Reading an antibody interface one side chain at a time

Our target is an RNA-binding protein from Actinomycetes: MAEQLTKWSVTDGTVVRHMHYGLRVQIPSGEIGVVDRVDIADNYVNPADWPAIGSVVTVVGAGYAGSQLRLSTRPSHLDEARARTASTGEATARAGAEDLKGTQRVRPGEATR

Our first reference is this antibody Fv, its heavy and light chains each numbered sequentially: VH: QVQLQESGPGLVKPSETLSLTCTVSGFINEYNQVHWVRQAPGKGLEWLGVIFGLETTVYNTPFTSRLTISVDTSKNQFSLKLSSVTAADTAVYYCARKGAEYNIHWGQGTLVTVSS VL: EIVLTQSPDFQSVTPKEKVTITCRASQSVRNVLHWYQQKPDQSPKLLIKHATKLESGIPSRFSGSGSGTDFTLTINSLEAEDAATYYCQQTFNAPWTFGQGTKLEIK

Here is the predicted structure of the unmutated complex.
């Protein structure tokens, strides 16, 4: 097994199966994680509207239950994950003279969550 | 190094079932994605389907009623069966294994001709 | 289904010229688009993955750009061995699709 995905890490994954409990999603390392049906979105999502098998989704690492990787596709978890990355990373994703408040209100050194 | 080899009959009669195997060297695990792609003579590439994690299949829409992709892990073999073939199914058939980080390996392809 | 439309379908080019091939998706595929080269009687060969990442062992004269719906493969200073058919492919959503192909010939 490759090194474990860190909780709150953001990565892409491919939906490889629908289960009654949610999604099985393969991340770039090849590891397969589970998105519980309650973590697919911030609101209830009818199974007919779940992300399709074979689609790429953005996932957030939610830790491990034993050896089982847990993931989330909730927009609120993605927002939290990105806020955590900005507050711990020295390089905010600013690559030039772009407007600093064009995307988020998270800046280096401001600790909120 | 991953190597893939397609095998099967080169000639299939109309209305019969086209059956191919793809033998994969090395380890097969739940990370495997094995794709089948075909190319009619003088035409472009057409994705047929995939098997994820040795169990879940997704087929291209025109083939959902005729196509079966499966695996035999004891032989390191993936299989493609396409039923009720016509001359339109004449093509070179490829298997491809996609691993982590979009590491993809293609077989050499095998020509299948559908003819009386 | 996501349709990929390449342009041009065919181009006859002189060695050392710069060649640009475009691929337009019917809806966004973000950066989950790949470029292949195929020579007669050969399997497709991966050139560029995820729109811009050059595959190991591919000459640096090949490059890719774009995201969303509009993508470009560029061959700087075309070599004779680059005569081939080029395909874009998206793997953002199943069914995974290829463009119709762009055939390059050397004059």
């Amino acid at each position: 097994m490759a090194e474990q995905l860190t909780k709150w890490s953001v990565t892409d994954g491919t939906v490889v199966r629908h289960m009654h409990y949610g999604l099985r999603v393969q991340i770039p390392s090849g590891e397969i994680g589970v998105v519980d049906r309650v973590d697919i979105a911030d609101n209830y999502v009818n199974p007919a509207d779940w992300p399709a098998i074979g689609s790429v989704v953005t996932v957030v690492g939610a830790g491990y239950a034993g050896s089982q990787l847990r993931l989330s596709t909730r927009p609120s978890h993605l927002d939290e994950a990105r806020a955590r990355t900005a507050s711990t990373g020295e390089a905010t994703a600013r690559a030039g003279a772009e407007d600093l408040k064009g995307t988020q209100r998270v800046r280096p050194g401001e600790a909120t969550r | 190094q991953v190597q893939l080899q397609e095998s099967g009959p080169g000639l299939v009669k109309p209305s019969e079932t086209l059956s191919l195997t793809c033998t994969v060297s090395g380890f097969i695990n739940e990370y495997n994605q094995v794709h089948w792609v075909r190319q009619a003579p003088g035409k472009g590439l057409e994705w047929l389907g995939v098997i994820f994690g040795l169990e879940t299949t997704v087929y291209n829409t025109p083939f959902t009623s005729r196509l079966t992709i499966s695996v035999d892990t004891s032989k390191n073999q993936f299989s493609l069966k396409l039923s009720s073939v016509t001359a339109a199914d004449t093509a070179v058939y490829y298997c491809a294994r996609k691993g982590a980080e979009y590491n993809i390996h293609w077989g050499q392809g095998t020509l299948v001709t559908v003819s009386s | 289904e996501i349709v990929l439309t390449q342009s041009p379908d065919f181009q006859s080019v002189t060695p050392k010229e710069k060649v640009t091939i475009t691929c337009r998706a019917s809806q966004s595929v973000r950066n989950v688009l790949h470029w292949y080269q195929q020579k007669p009687d050969q399997s497709p060969k991966l050139l560029i993955k995820h729109a811009t990442k050059l595959e190991s062992g591919i000459p640096s004269r090949f490059s890719g750009s774009g995201s969303g719906t509009d993508f470009t493969l560029t061959i700087n200073s075309l070599e004779a061995e680059d005569a081939a058919t080029y395909y874009c492919q998206q793997t953002f959503n199943a069914p995974w699709t290829f463009g119709q192909g762009t055939k390059l010939e050397i004059k």

Every structure and binding effect we discuss is computed, not measured.

1. We begin in CDR-L3, with light Phe92 to Asn. The phenylalanine rests against target Val56, and their backbones share a hydrogen bond. Predicted binding is greatly reduced. The mutant cannot be placed on the target with confidence, but a small polar amide is probably a poor substitute for a ring covering a hydrophobic valine.

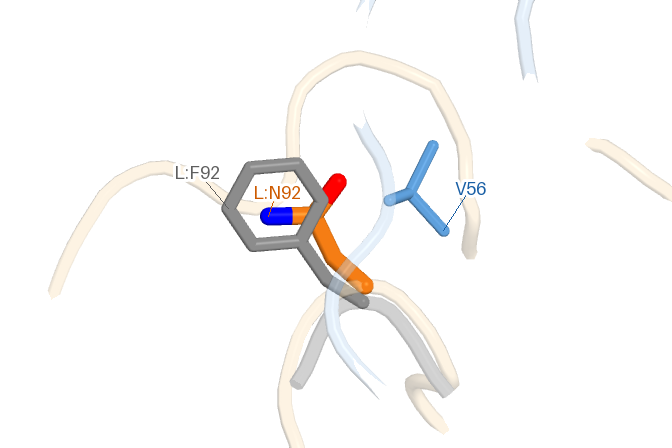
Light Phe92 to Asn beside target Val56, with the old side chain in gray, the new one in orange and the target in blue. The close-ups each come from a single predicted structure, whose polar contacts are dashed; only those that persist from model to model count as bonds in the text.

2. In CDR-L1, light Arg30 forms a salt bridge with target Asp12. With light Arg30 to His, predicted affinity falls sharply, and no reliable binding geometry emerges. Histidine is shorter and mostly neutral, so it likely cannot reproduce the way arginine meets the aspartate.

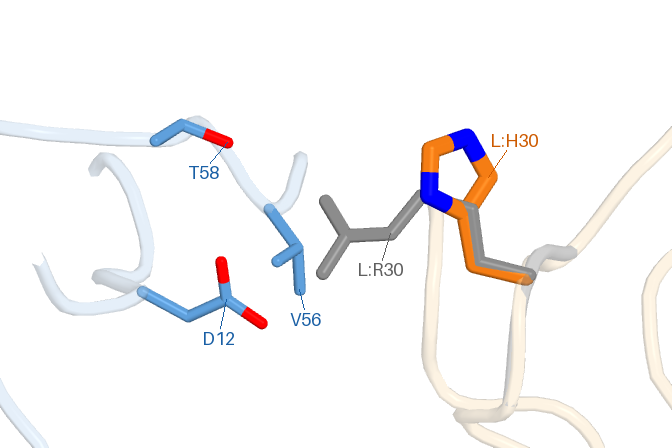
Light Arg30 to His, overlaid on the reference pose, with target Asp12, Val56 and Thr58.

3. Next is heavy Gln33 to His, in CDR-H1, where the glutamine hydrogen-bonds to target Gln26. This mutant ranks far lower, and its contacts are uncertain. Histidine can also form hydrogen bonds, but its rigid ring may not put a donor or acceptor where the flexible amide does.

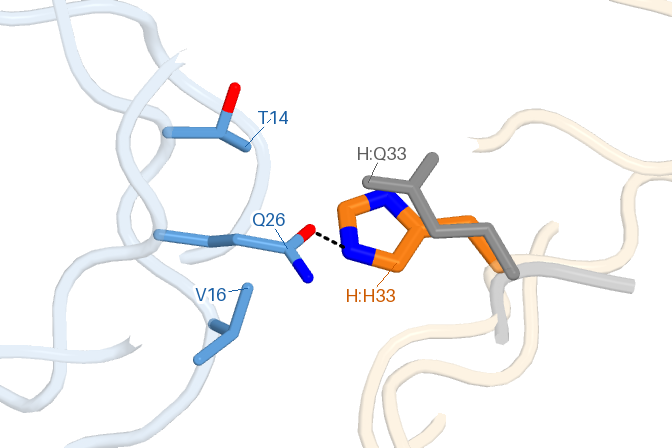
Heavy Gln33 to His, with target Thr14, Val16 and Gln26.

4. Light Ala94, in CDR-L3, lies against target Gly54, joined by a hydrogen bond between backbones. Light Ala94 to Asn is predicted to destabilize the complex severely. We have no dependable structure to inspect, though such a close approach of two backbones plausibly leaves little room for a larger side chain.

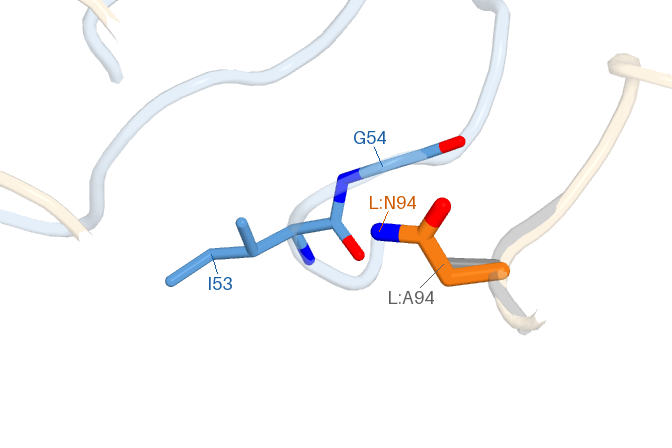
Light Ala94 to Asn, overlaid on the reference pose, with target Ile53 and Gly54.

5. Now take heavy Phe52 to Val, in CDR-H2. The ring spreads across target Thr14, Val16, Ile53 and Gly54. Predicted affinity falls steeply, and the mutant's position on the target is unresolved. Valine is still hydrophobic, but it is presumably too short to span this patch.

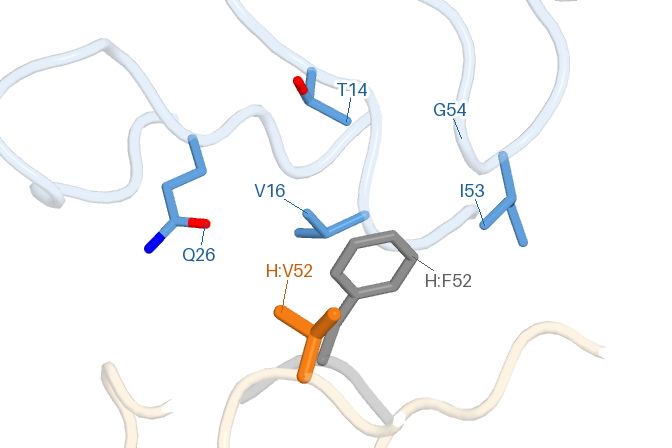
Heavy Phe52 to Val, overlaid on the reference pose, with target Thr14, Val16, Ile53 and Gly54.

6. Heavy Phe52 to Asn replaces the same ring, over the same patch, with an amide. The edit is predicted to impair binding heavily, again without a trustworthy pose. Valine and asparagine differ in polarity yet fare alike, which points to the loss of the broad aromatic surface.

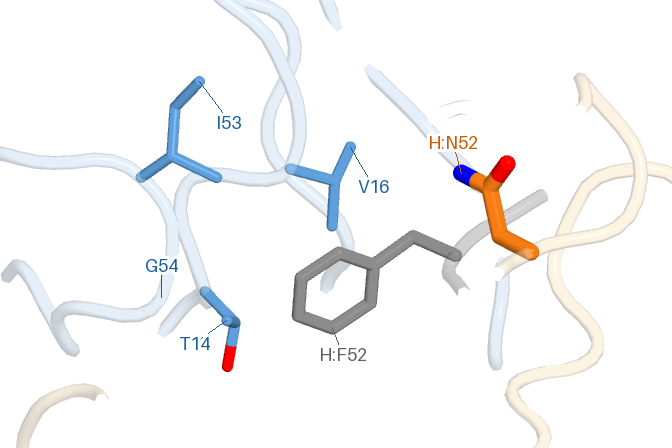
Heavy Phe52 to Asn, overlaid on the reference pose, with target Thr14, Val16, Ile53 and Gly54.

7. Back at the ring that covers target Val56, we try light Phe92 to Trp. It ranks far below the reference, and its placement is uncertain. Being aromatic is evidently not enough. Taken with the asparagine mutant, this suggests a site fitted to phenylalanine's size and shape.

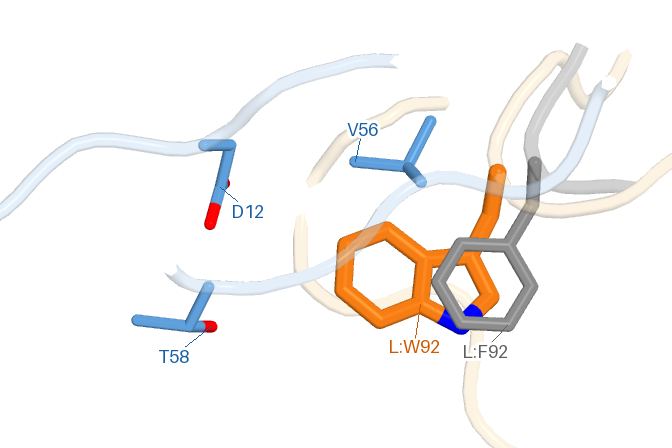
Light Phe92 to Trp, with target Asp12, Val56 and Thr58.

8. In CDR-H3, heavy Glu101 leans on target Pro28, and their backbones are hydrogen-bonded. With heavy Glu101 to Leu, predicted binding is strongly reduced. No reliable contacts are available to explain this; perhaps a branched aliphatic side chain fits poorly against this target loop.

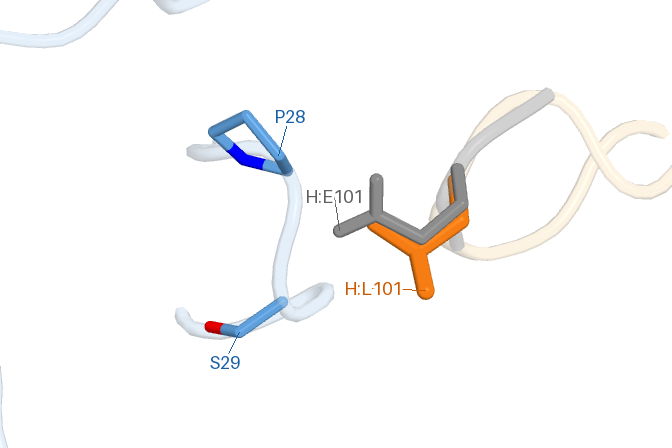
Heavy Glu101 to Leu, with target Pro28 and Ser29.

9. Heavy Glu101 to Tyr changes the same neighbor of target Pro28. Predicted binding is improved, and this mutant becomes the reference. The tyrosine keeps the backbone hydrogen bond and the proline contact, and also reaches target Ser29. Flat aromatic rings often sit well against proline, which may be what tyrosine offers over both glutamate and leucine.

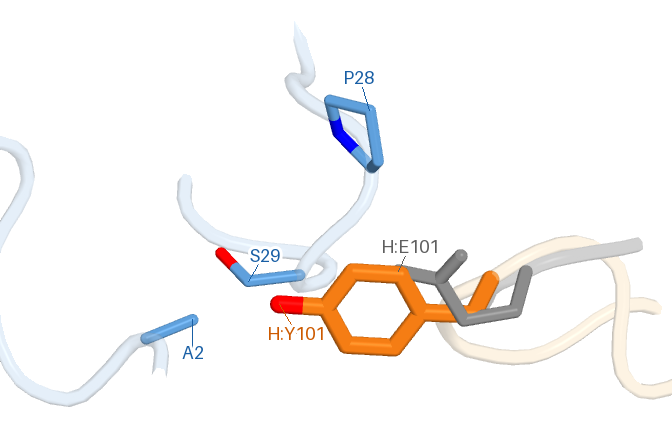
Heavy Glu101 to Tyr, with target Ala2, Pro28 and Ser29.

10. In the new reference, light Arg30 pairs with target Asp12 and also hydrogen-bonds to target Thr58. Light Arg30 to Asn is predicted to destabilize the complex greatly, leaving no well-defined pose. A short, neutral amide cannot form the salt bridge and probably cannot reach both partners.

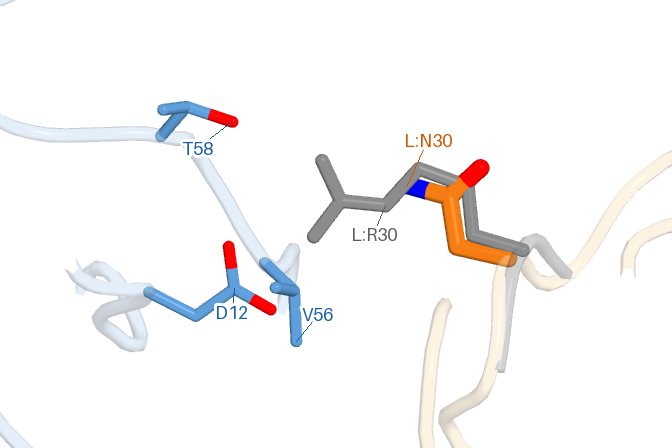
Light Arg30 to Asn, overlaid on the reference pose, with target Asp12, Val56 and Thr58.

11. Heavy Thr56 to Val, in CDR-H2, swaps a hydroxyl for a methyl. The threonine hydrogen-bonds to the backbone of target Val16 and touches target Ile53. Predicted binding is essentially unchanged, so the reference keeps threonine. The valine loses the hydrogen bond but contacts target Arg17 as well as Ile53. Either that bond is worth little or the added packing offsets its loss.

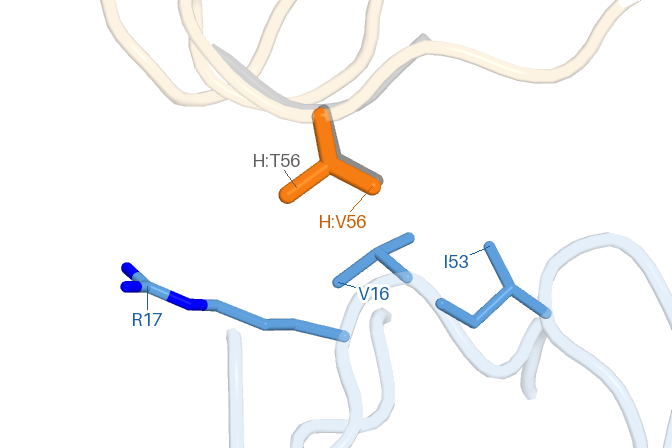
Heavy Thr56 to Val, with target Val16, Arg17 and Ile53.

12. Light Arg30 to Lys keeps a positive charge at the position that engages target Asp12 and Thr58. Predicted affinity falls a long way. Yet the lysine makes both the salt bridge and the hydrogen bond. Elsewhere, heavy Thr56 loses its bond to target Val16, but the previous mutant tolerates that, so the contacts do not explain the drop. Arginine's flat guanidinium group may offer a geometry that lysine, histidine and asparagine all lack.

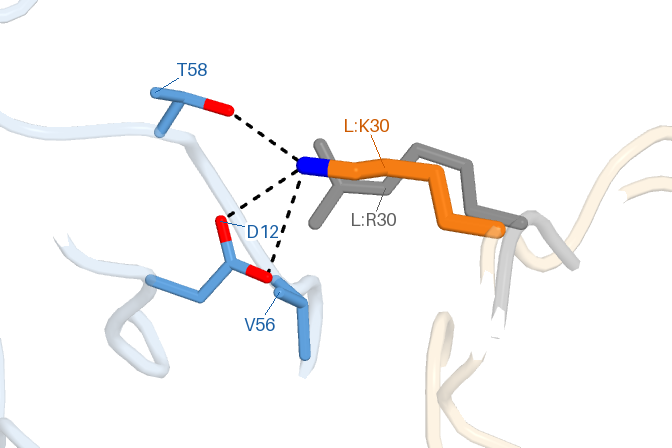
Light Arg30 to Lys, with target Asp12, Val56 and Thr58.

13. Consider heavy Glu30 to Met, in CDR-H1, where the glutamate only grazes target Ile32. The mutant ranks about level with the reference and is not carried forward. Methionine brushes target Arg24, Gln26 and Ile32 without settling against any of them, so this position is probably too peripheral for the swap to matter.

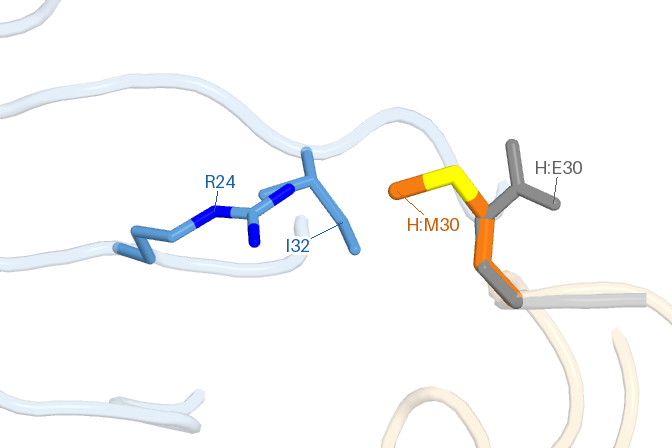
Heavy Glu30 to Met, with target Arg24 and Ile32.

14. Heavy Glu55 to Asp shortens the CDR-H2 side chain that forms a salt bridge with target Arg17. Predicted affinity rises, and the edit joins heavy Tyr101 in the reference. The salt bridge persists, while heavy Tyr31 loses contact with target Gly30 and heavy Thr56 loses its hydrogen bond to target Val16. These contacts do not account for the gain. One possibility is that the shorter acid gives up less freedom in holding the arginine.

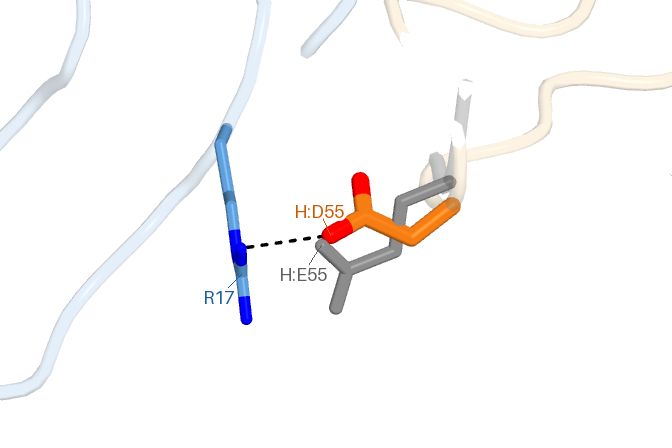
Heavy Glu55 to Asp, with target Arg17.

15. Light Trp96, in CDR-L3, presses on target Gly54 and hydrogen-bonds to its backbone. Light Trp96 to Tyr is predicted to stabilize the complex, so the reference takes this edit too. Tyrosine preserves both interactions, and heavy Tyr31 regains its contact with target Gly30. The smaller ring, donating through a hydroxyl instead of an indole NH, may let the two surfaces settle together more comfortably.

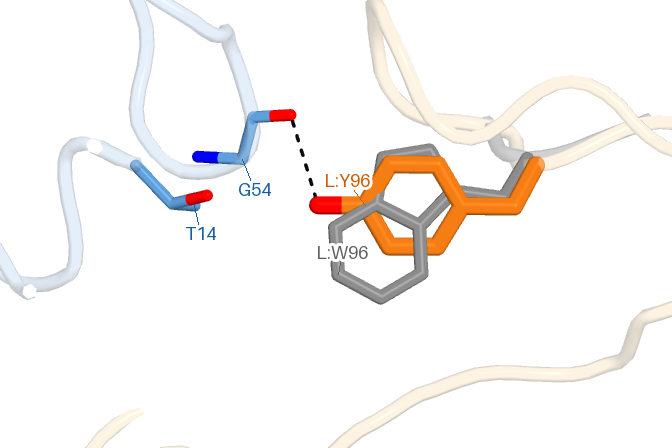
Light Trp96 to Tyr, with target Thr14 and Gly54.

16. Heavy Tyr101 to Trp enlarges the ring lying against target Pro28 and Ser29. Predicted affinity holds about steady, and tyrosine stays. Tryptophan touches the same residues and keeps the backbone hydrogen bond to the proline. This loop seems to reward an aromatic face while gaining nothing from a larger one.

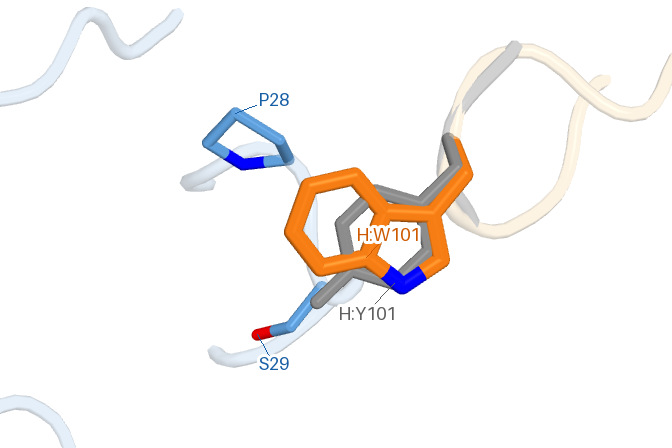
Heavy Tyr101 to Trp, with target Pro28 and Ser29.

17. We revisit heavy Phe52 to Val in the current reference, where the ring still covers target Thr14, Val16, Ile53 and Gly54. The mutant ranks much lower, and phenylalanine stays. Of that patch, the valine reaches only target Val16. Heavy Thr56 and Val58 both lose hold of target Ile53, and heavy Tyr31 trades target Ile32 for Glu31. The ring therefore appears both to supply its own packing and to help seat its neighbors.

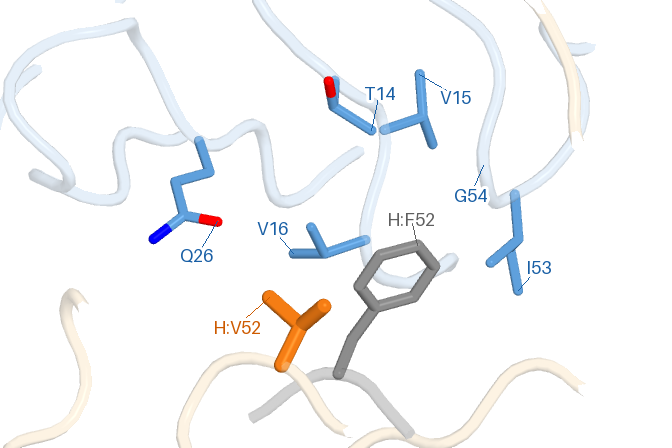
Heavy Phe52 to Val, with target Thr14, Val15, Val16, Gln26, Ile53 and Gly54.

The best design of the series combines heavy Glu101 to Tyr, heavy Glu55 to Asp and light Trp96 to Tyr. It ranks far higher than the start in predicted binding, and its interface is modelled with confidence.

Here is its sequence: VH: QVQLQESGPGLVKPSETLSLTCTVSGFINEYNQVHWVRQAPGKGLEWLGVIFGLDTTVYNTPFTSRLTISVDTSKNQFSLKLSSVTAADTAVYYCARKGAYYNIHWGQGTLVTVSS VL: EIVLTQSPDFQSVTPKEKVTITCRASQSVRNVLHWYQQKPDQSPKLLIKHATKLESGIPSRFSGSGSGTDFTLTINSLEAEDAATYYCQQTFNAPYTFGQGTKLEIK

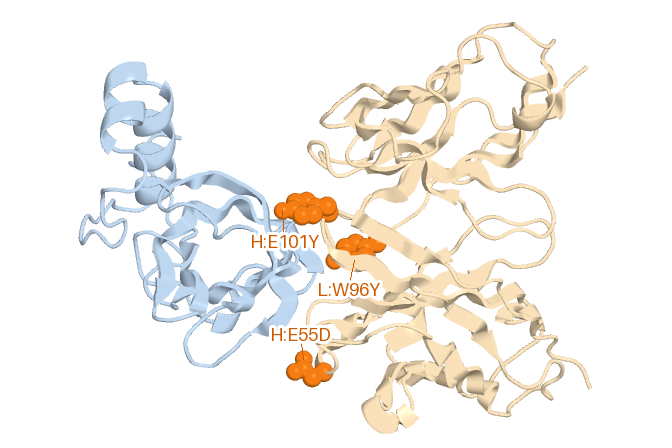
The whole final complex, with the target in pale blue, the binder in pale orange and the side chains that differ from the start as orange spheres.

So what does this target want from a binder? The predictions favor aromatic rings matched to each site. They prefer phenylalanine at heavy 52, across target Thr14, Val16, Ile53 and Gly54, and again at light 92, over target Val56. At light 96, beside target Gly54, tyrosine outranks tryptophan, whereas either ring serves at heavy 101, against target Pro28 and Ser29.

They also favor salt bridges made by particular side chains: arginine at light 30 for target Asp12, and aspartate over glutamate at heavy 55 for target Arg17. Glutamine is preferred to histidine at heavy 33, facing target Gln26, and a small alanine to asparagine at light 94, where the backbones meet. Heavy 30 and heavy 56 look more forgiving, though each is tested with only one edit.

What the predictions disfavor is shrinking either phenylalanine, enlarging light 92 or light 94, putting leucine at heavy 101, or replacing light Arg30, even with lysine. Keeping a residue's chemical class can raise or lower predicted affinity here, so length and shape deserve as much attention as charge and hydrophobicity.